The target is a bacterial protein containing an IrrE N-terminal-like domain, and the sequence used here may be only part of the full protein. Its binding site is a helical surface where hydrophobic side chains lie among charged ones. The binder is a nanobody. All structures and binding effects described here are predicted by computation, not measured at the bench.

Target sequence: MIDLDFRRKSNGVPILSKAEIETLAEMVIKDYNPKLLEEPGSLDVEDFAEGYADLEMDYKDLTHNQSILGMTVFCNCYIPIYNAEENKAEEIPVDEGTIIVDNSLLNDGQLRRGRFTLGHEISHWLLHRHIYMIDKNQLSLFDFLPNDTQPVIKCRSTDIENSGKRQFETDDDWMEWQADYMASALLMPKKAFTRAVKEKFKAMGLKKDYFEVGTDFELNLRAEVLPYELADLFDVSVTAVRIRLKGLNFIRKQQENNQSLFG

Starting nanobody: QWQLVESGGGLVQAGGSLRLSCTASGFTVSTRHMGWYRQTAGNEREWVAFILIDGELLYADSVKGRFTISRDNAKNTVYLQMNSLKPEDTAVYYCATITRISTFTLSWGQGTPVTVSS

Co-folded model of the target and the binder:
């Protein structure tokens, strides 16, 4: 597994722009399977976690109401899981470097959400594990870590679906955003995704490398249908593709300060 | 062989309402992006409304708030409810489906004429 290097705040939280996360994701994918940078394809998230990142994976009922969809475990600990047969919580031992995915994501229609959830948890391991790891050779790390820092990060169902509209009020909010963005960049690497989008724009008759809402009106329907094909190519949800398209500026709004022309 | 059959067109006064129906055979409407185009005399067909496979609804700006597209999977039928009709809504309305996304290939029904009198 490649070692990632990036700037951090004094509390260990990474300082990363979107462009830096794109670069880190491409470095990781190049080291793992460089074909995924060249052509659209489905990242084998389980092999990536277990074979590349040396993580353990498990599937459990994390909560009775599916409010937690995934968990990254940074240190040996006991975690609560839901025992559906007895309708109660039970505690299980879990080893450092384990990702747990909620069983509901194995259901039909949830598999792509499960893949993104895995990518999100792997991204916490890639970007954030140093915050929760105790380095016994560096005693200064013990002095600045929160006393009650839990050795797990939990991915809530609402966080995955709303990452594009989230207000970043805490360091935890920033780390969740970083994990979401890194997951999207791992599953849809910028190089391969850009190539696929440009090929589709050309095929639909668009004369530029971006679709402009309000200007390219005759292509609005085609632009709204296009994400379905891209979702199949990368094996991700249509929503994830739409977010990626907007985030990379392939979908743009017409500049609104031209109001003098509309009288 | 697949087929799209439109019905429900006719003459209506401005401000009135009309409901168009499109019954499909040879495929299931829930497995395709389904919608409506319209054509005025001397002009190219323009899209009006679409219902996507996942149920997302799309409307042209000229009909937003007045037209509603819906799908009845049990009857294999797509509907266009047209309210607050205007004379400029006068057109032949075509049921449409996207048969090949990669080339944006459309297939059409025969069309149903709608006339809105002032």
């Amino acid at each position: 597994m490649i070692d990632l290097d990036f700037r951090r705040k004094s509390n260990g939280v990474p300082i990363l722009s979107k462009a830096e996360i794109e670069t880190l994701a491409e470095m990781v994918i190049k080291d793992y399977n460089p074909k995924l940078l060249e052509e659209p394809g489905s990242l084998d998230v389980e092999d990536f976690a277990e074979g590349y990142a040396d993580l353990e994976m498990d599937y459990k009922d994390l909560t009775h109401n599916q409010s937690i969809l995934g968990m990254t475990v940074f240190c040996n600990c006991y975690i609560p899981i839901y025992n559906a047969e007895e309708n109660k919580a039970e505690e299980i031992p879990v080893d450092e470097g384990t990702i747990i995915v909620d069983n509901s994501l194995l259901n039909d229609g949830q598999l792509r959400r499960g893949r993104f959830t895995l990518g999100h948890e792997i991204s916490h391991w890639l970007l954030h594990r140093h915050i929760y790891m105790i380095d016994k050779n560096q005693l200064s790390l013990f002095d600045f870590l929160p006393n009650d820092t839990q050795p797990v990060i939990k991915c809530r169902s609402t966080d995955i679906e709303n990452s594009g509209k989230r207000q970043f009020e805490t360091d935890d909010d920033w780390m969740e955003w970083q994990a979401d963005y890194m997951a999207s960049a791992l599953l849809m690497p910028k190089k391969a995704f850009t190539r696929a989008v440009k090929e589709k724009f050309k095929a639909m008759g668009l004369k530029k490398d971006y679709f402009e809402v309000g200007t390219d009106f005759e292509l609005n329907l085609r632009a709204e249908v296009l994400p379905y094909e891209l979702a199949d190519l990368f094996d991700v949800s249509v929503t994830a593709v739409r977010i990626r398209l907007k985030g990379l500026n392939f979908i743009r709004k017409q500049q609104e300060n031209n109001q003098s022309l509309f009288g | 062989q697949w087929q799209l059959v439109e019905s429900g067109g006719g003459l209506v006064q401005a401000g009135g309402s009309l409901r168009l129906s499109c019954t499909a055979s040879g495929f299931t409407v829930s497995t395709r992006h389904m919608g409506w185009y319209r054509q005025t005399a001397g002009n190219e067909r323009e899209w009006v409304a679409f219902i996507l496979i996942d149920g997302e609804l799309l409307y042209a700006d000229s009909v937003k708030g007045r037209f509603t597209i819906s799908r009845d999977n049990a009857k294999n039928t797509v509907y266009l409810q047209m309210n607050s009709l205007k004379p400029e809504d006068t057109a032949v309305y075509y049921c449409a489906t996207i048969t090949r996304i990669s080339t944006f290939t459309l297939s059409w029904g025969q069309g149903t004429p709608v006339t809105v009198s002032s």

Residues are numbered sequentially along each chain, without an antibody numbering scheme. At the start, nanobody residues Y37, W47, F50 and F104 gather around target L221, while H33, L52 and D54 meet target Y228. From the binder's CDR3 loop, I98 and I101 rest against target V225.

## Step 1: H33N/D54R

The double swap H33N/D54R ranks lower than the starting design. Originally, H33 in CDR1 lies against target Y228, and D54 in CDR2 hydrogen-bonds to that tyrosine. The variant has no reliable binding pose. Losing the histidine ring, replacing a short acid with a long cation, or both, may unsettle this arrangement.

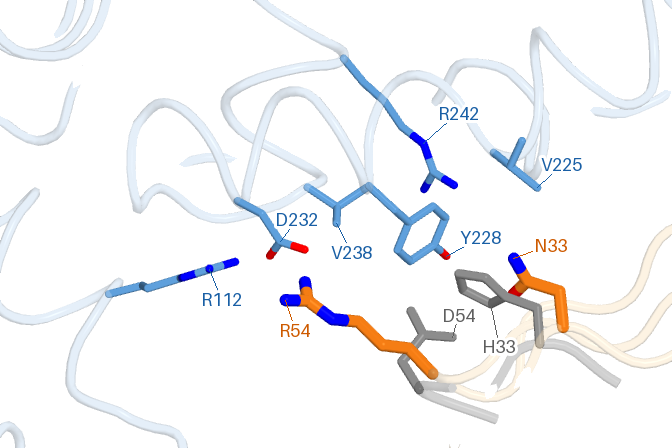
D54R and H33N near target Y228, D232 and R242, with old side chains in gray, new ones in orange and target residues in blue. The close-ups each come from a single predicted structure, whose polar contacts are dashed; only those that persist from model to model count as bonds in the text.

## Step 2: F50W/F104H

With F50W/F104H, the modelled interaction gets weaker. Both phenylalanines, F50 in CDR2 and F104 in CDR3, touch target L221, and F104 also meets target R222. Tryptophan adds bulk and histidine adds polarity, either of which could spoil the fit around a leucine, although the variant cannot be placed with enough confidence to tell.

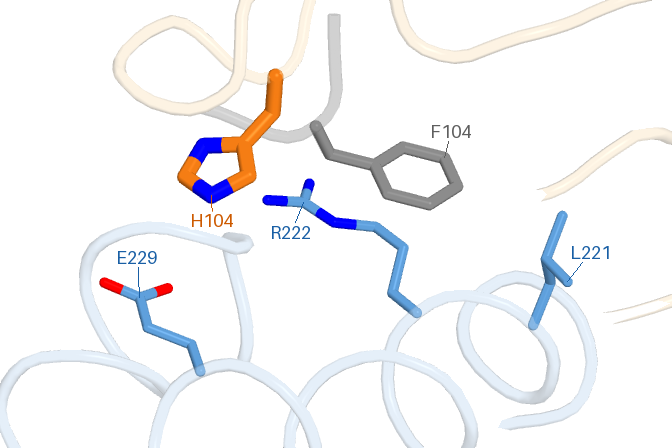
F104H laid onto the earlier pose, beside target L221, R222 and E229.

## Step 3: H33R

The single swap H33R is predicted to be deleterious. It replaces the compact ring next to target Y228 with a long, flexible, charged chain, and no dependable pose emerges. Arginine can stack with tyrosine, but it may be unable to reproduce the histidine's fit here. The starting design stays in place.

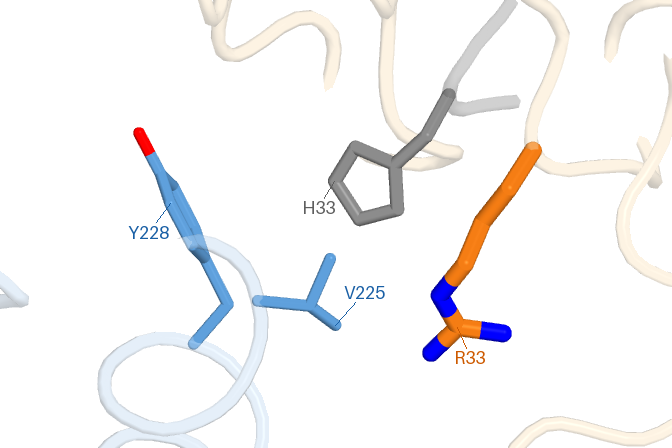
H33R beside target V225 and Y228.

## Step 4: E56Q

E56Q, in CDR2, ranks higher than the starting design. Binder E56 forms a salt bridge with target R242 but also sits near the negative charge of target E224. Glutamine has about the same reach without the charge, and it hydrogen-bonds to both residues. Relief of repulsion probably outweighs the lost salt bridge, a reminder to judge an ion pair together with its neighbours. This variant becomes the best design so far.

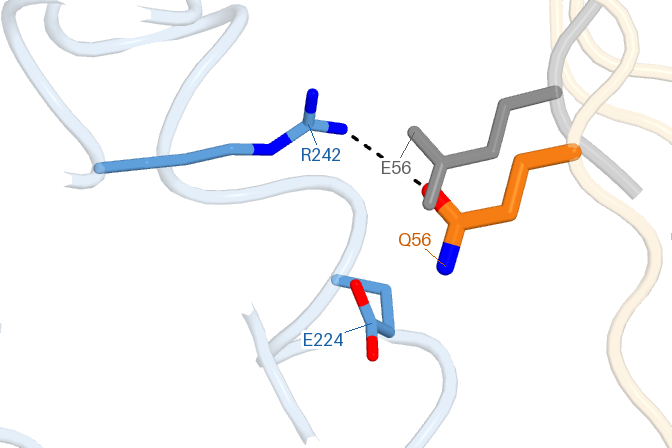
E56Q with target E224 and R242.

## Step 5: L58G/S102T

The predicted effect of L58G/S102T is strongly negative. In the best design so far, L58 in CDR2 leans on target E224, and the backbone of S102 in CDR3 hydrogen-bonds to target K200. After the swaps the pose is uncertain. Glycine removes a packing side chain and loosens the backbone, while branched threonine may alter the loop; their effects cannot be separated.

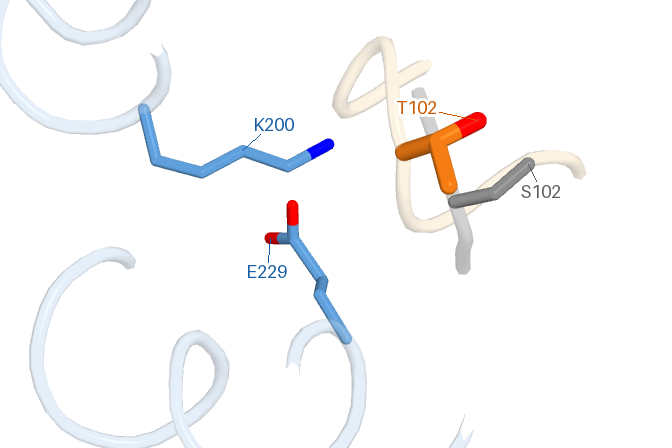
S102T superimposed on the earlier pose, with target K200 and E229.

## Step 6: I101F

I101F is predicted to be roughly neutral. In the E56Q design, this CDR3 isoleucine contacts target Y228 and E229, whereas phenylalanine only grazes E229. Binder D54 gains packing against target Y228, and binder A60 against target F217, but polar links to target R242, E224 and K200 disappear. These gains and losses may offset each other, and the swap is not kept.

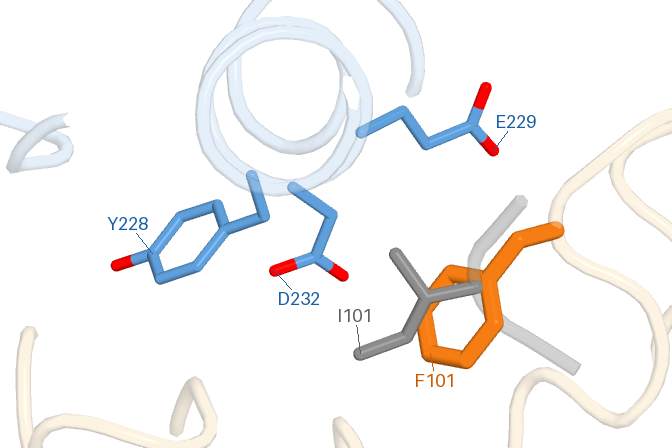
I101F near target Y228, E229 and D232.

## Step 7: F104L

F104L makes the modelled interaction much weaker. The binder's phenylalanine spans target L221, R222 and V225, and with leucine there is no convincing pose. Hydrophobicity alone therefore seems insufficient. The broad, flat ring probably covers a surface that a smaller, branched side chain cannot.

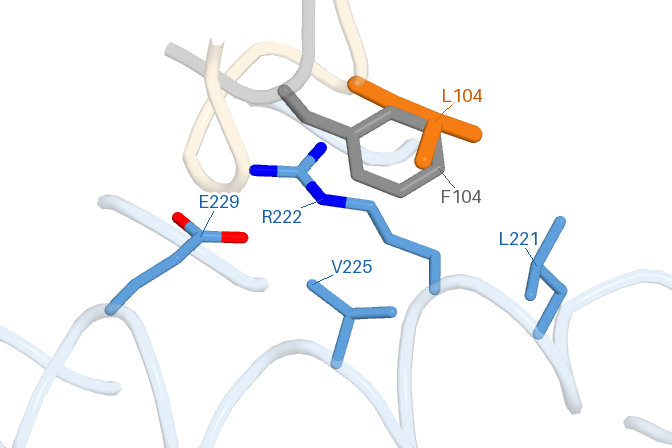
F104L laid onto the earlier pose, with target L221, R222, V225 and E229.

## Step 8: H33V/I101Y

Combining H33V with I101Y gives a design that ranks far lower. Beforehand, binder H33 touches target V225 and Y228, and I101 touches target Y228 and E229; afterwards, no contacts can be assigned reliably. Since position 101 tolerates phenylalanine, loss of the histidine is a plausible cause, but the added tyrosine hydroxyl could also contribute.

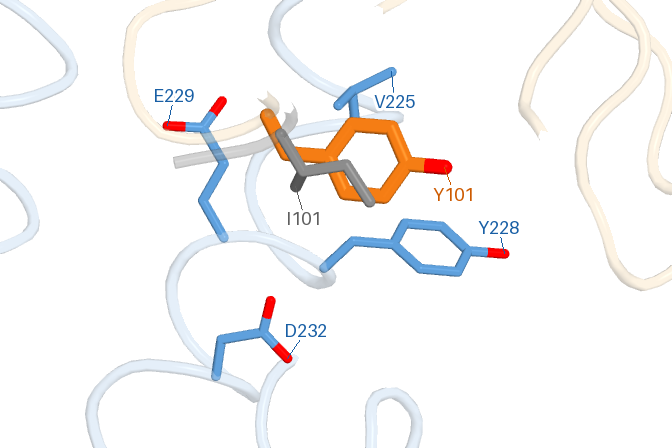
I101Y placed on the earlier pose, near target V225, Y228, E229 and D232.

## Step 9: F50W

F50W, now without a partner swap, is predicted to be strongly deleterious. Binder F50 shares target L221 with several other aromatic side chains. The tryptophan variant finds no well-defined pose, perhaps because its larger ring system crowds this cluster.

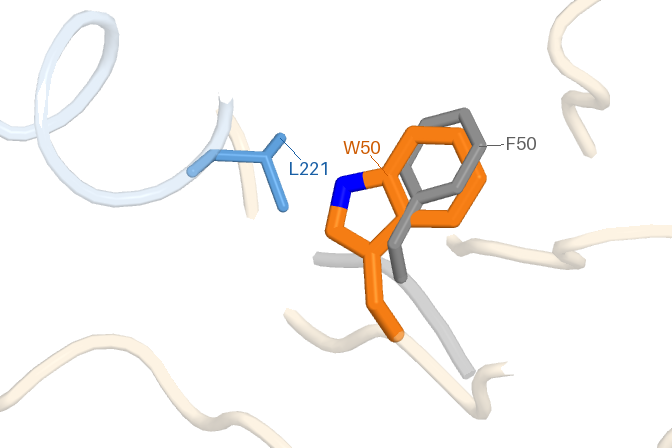
F50W next to target L221.

## Step 10: F50L

F50L ranks far lower than the best design so far. Leucine keeps the side chain facing target L221 nonpolar, yet the pose again becomes unreliable. With both a larger and a smaller replacement disfavored, position 50 appears to need the particular shape of phenylalanine. E56Q remains the only swap carried forward.

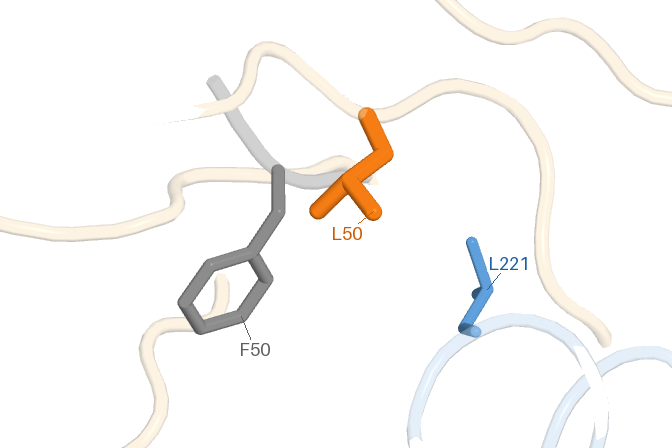
F50L next to target L221.

## Step 11: I53R/I101P

With I53R/I101P, the modelled interaction gets much stronger. I53 in CDR2 has no consistent target contact, but arginine lies along target Y228 and forms a salt bridge with target D232, despite the nearby positive charge of target R112. In CDR3, P101 keeps the contact with target E229 while giving up Y228, and the backbone of binder S102 switches its hydrogen bond from target K200 to E229.

Target Y228 also gains packing from binder D54 and a hydrogen bond from Q56, although D54 loses its salt bridge to target R242 and F104 leaves target V225. Arginine plausibly extends the interface while proline restrains the loop, but the credit belongs to the pair. Both swaps join E56Q in the best design so far.

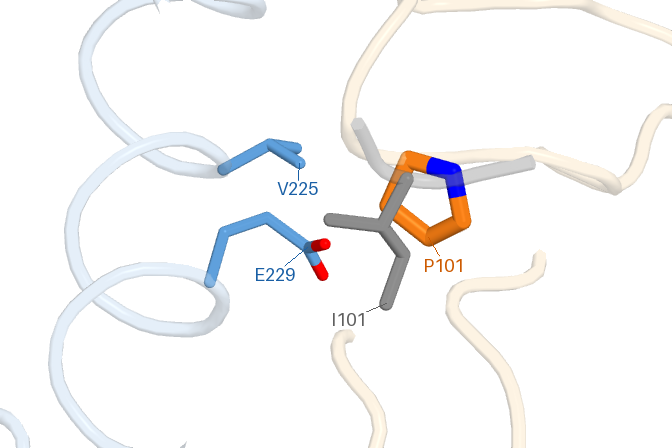
I101P with target V225 and E229, the old binder laid onto the new pose.

## Step 12: H33M

H33M has a strongly negative predicted effect. Methionine touches target V225 and Y228 just as histidine does, so the local contacts do not explain the result. Elsewhere, the salt bridge from binder R53 to target D232 is lost, as are the D54 packing and Q56 hydrogen bond to target Y228. Contacts regained with target N220, R242 and K200 apparently do not compensate. Histidine may help position CDR2 around the tyrosine.

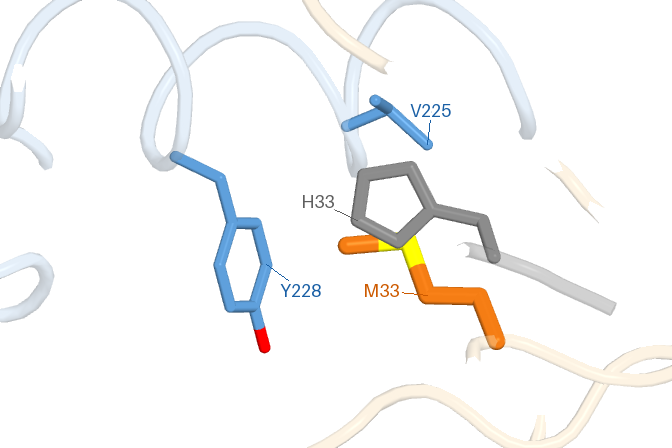
H33M beside target V225 and Y228.

## Step 13: R53Q/P101N

The R53Q/P101N variant ranks far lower. Binder Q53 still lies against target Y228 but has no charge to pair with D232, and binder N101 makes no lasting contact. The pose shifts, breaking hydrogen bonds to target Y228 and E229 and separating binder F104 from target L221. Either swap could underlie this wider disruption.

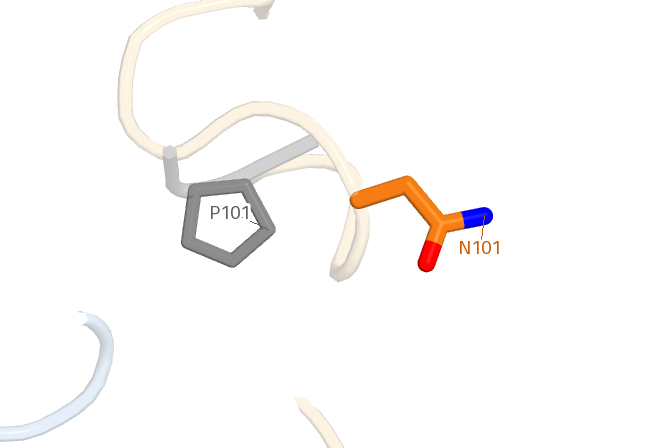
P101N, with the old binder laid onto the new pose and no target residue close enough to be drawn.

## Step 14: R53I/Q56E

R53I/Q56E restores two starting residues, and the modelled interaction becomes much weaker. Binder I53 only brushes target Y228 and cannot form the salt bridge to D232. Binder E56 trades hydrogen bonds to target Y228 and R242 for an R242 salt bridge, again close to the like charge of E224. P101 is still present, so it cannot by itself sustain the predicted gain.

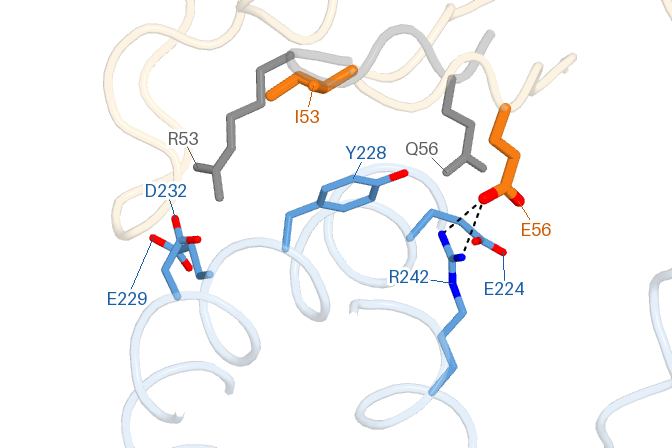
Q56E and R53I among target E224, Y228, E229, D232 and R242.

## Step 15: D54Y

D54Y is predicted to be highly deleterious. The binder's aspartate both hydrogen-bonds to target Y228 and nestles against it, whereas the tyrosine variant has no trustworthy pose. A bulky ring probably cannot reproduce this short polar contact. The outcome with D54R is consistent with that reading, although it comes paired with another swap.

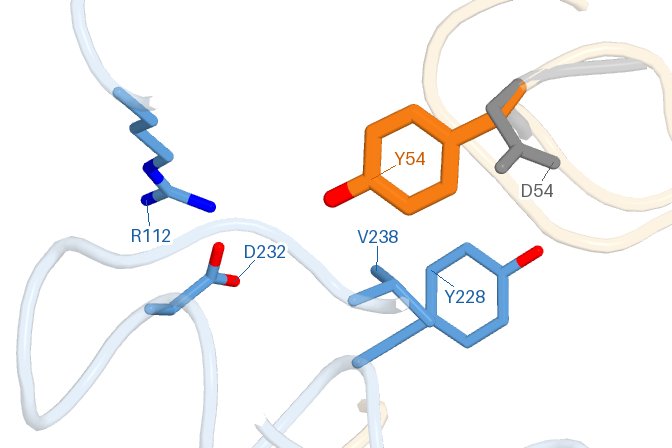
D54Y laid onto the earlier pose, with target R112, Y228, D232 and V238.

## Step 16: Q56S/P101S

For Q56S/P101S, the predicted effect is negative. Binder S56 keeps the hydrogen bond to target Y228 but loses the one to R242, presumably for lack of reach. Binder S101 still touches target E229 and adds a hydrogen bond to it, while F104 loses contact with target M204. The new bond may not repay the lost contacts or the greater flexibility of a loop without proline.

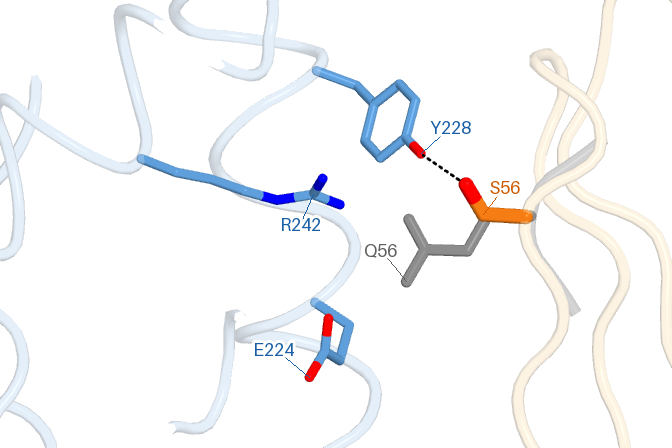
Q56S near target E224, Y228 and R242.

## Step 17: P101W

P101W ranks lower than the best design so far. Where proline touches only target E229, tryptophan also reaches K200, M204, V225 and L226. However, the backbone hydrogen bond from binder S102 to target E229 is lost. Loop geometry seems to matter more here than the amount of surface touched.

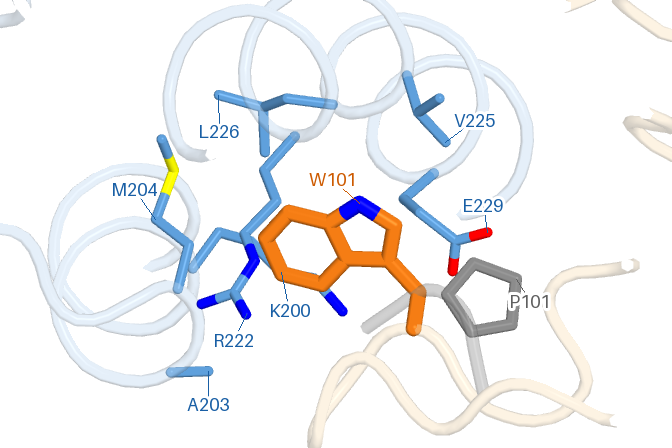
P101W with target K200, M204, V225, L226 and E229.

## What the predictions favor

The best design overall is I53R/E56Q/I101P, from step 11. It ranks far higher than the start, and its interface is predicted with moderate confidence.

Final nanobody: QWQLVESGGGLVQAGGSLRLSCTASGFTVSTRHMGWYRQTAGNEREWVAFILRDGQLLYADSVKGRFTISRDNAKNTVYLQMNSLKPEDTAVYYCATITRPSTFTLSWGQGTPVTVSS

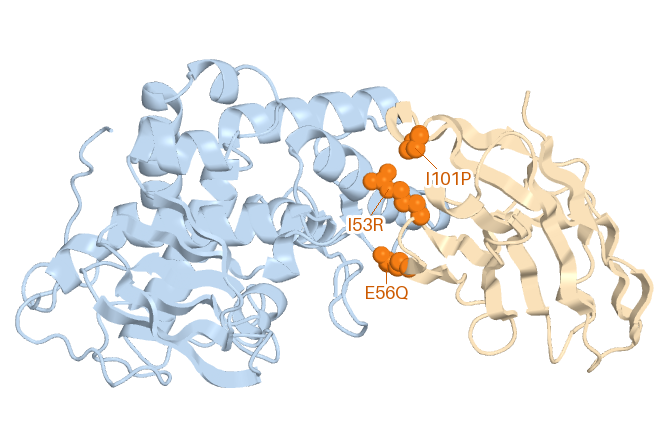
The final complex, with the target in pale blue, the binder in pale orange and the side chains changed by I53R/E56Q/I101P as orange spheres.

The predictions favor an aromatic cluster around target L221, formed by framework Y37 and W47 together with F50 and F104. Both phenylalanines are preferred to leucine, and F50 also to tryptophan. Around target Y228, they favor histidine at binder position 33 and a short aspartate at 54, with L52 adding nonpolar contact.

At the charged edges, the favored combination has arginine at binder position 53 to reach target D232, a long, neutral hydrogen-bonding side chain at 56 near target E224 and R242, and proline at 101, next to the backbone hydrogen bond to target E229. The predictions argue against a negative charge at 56, a bulky residue at 54, replacing H33, resizing the phenylalanines, or enlarging position 101 merely to touch more of the target.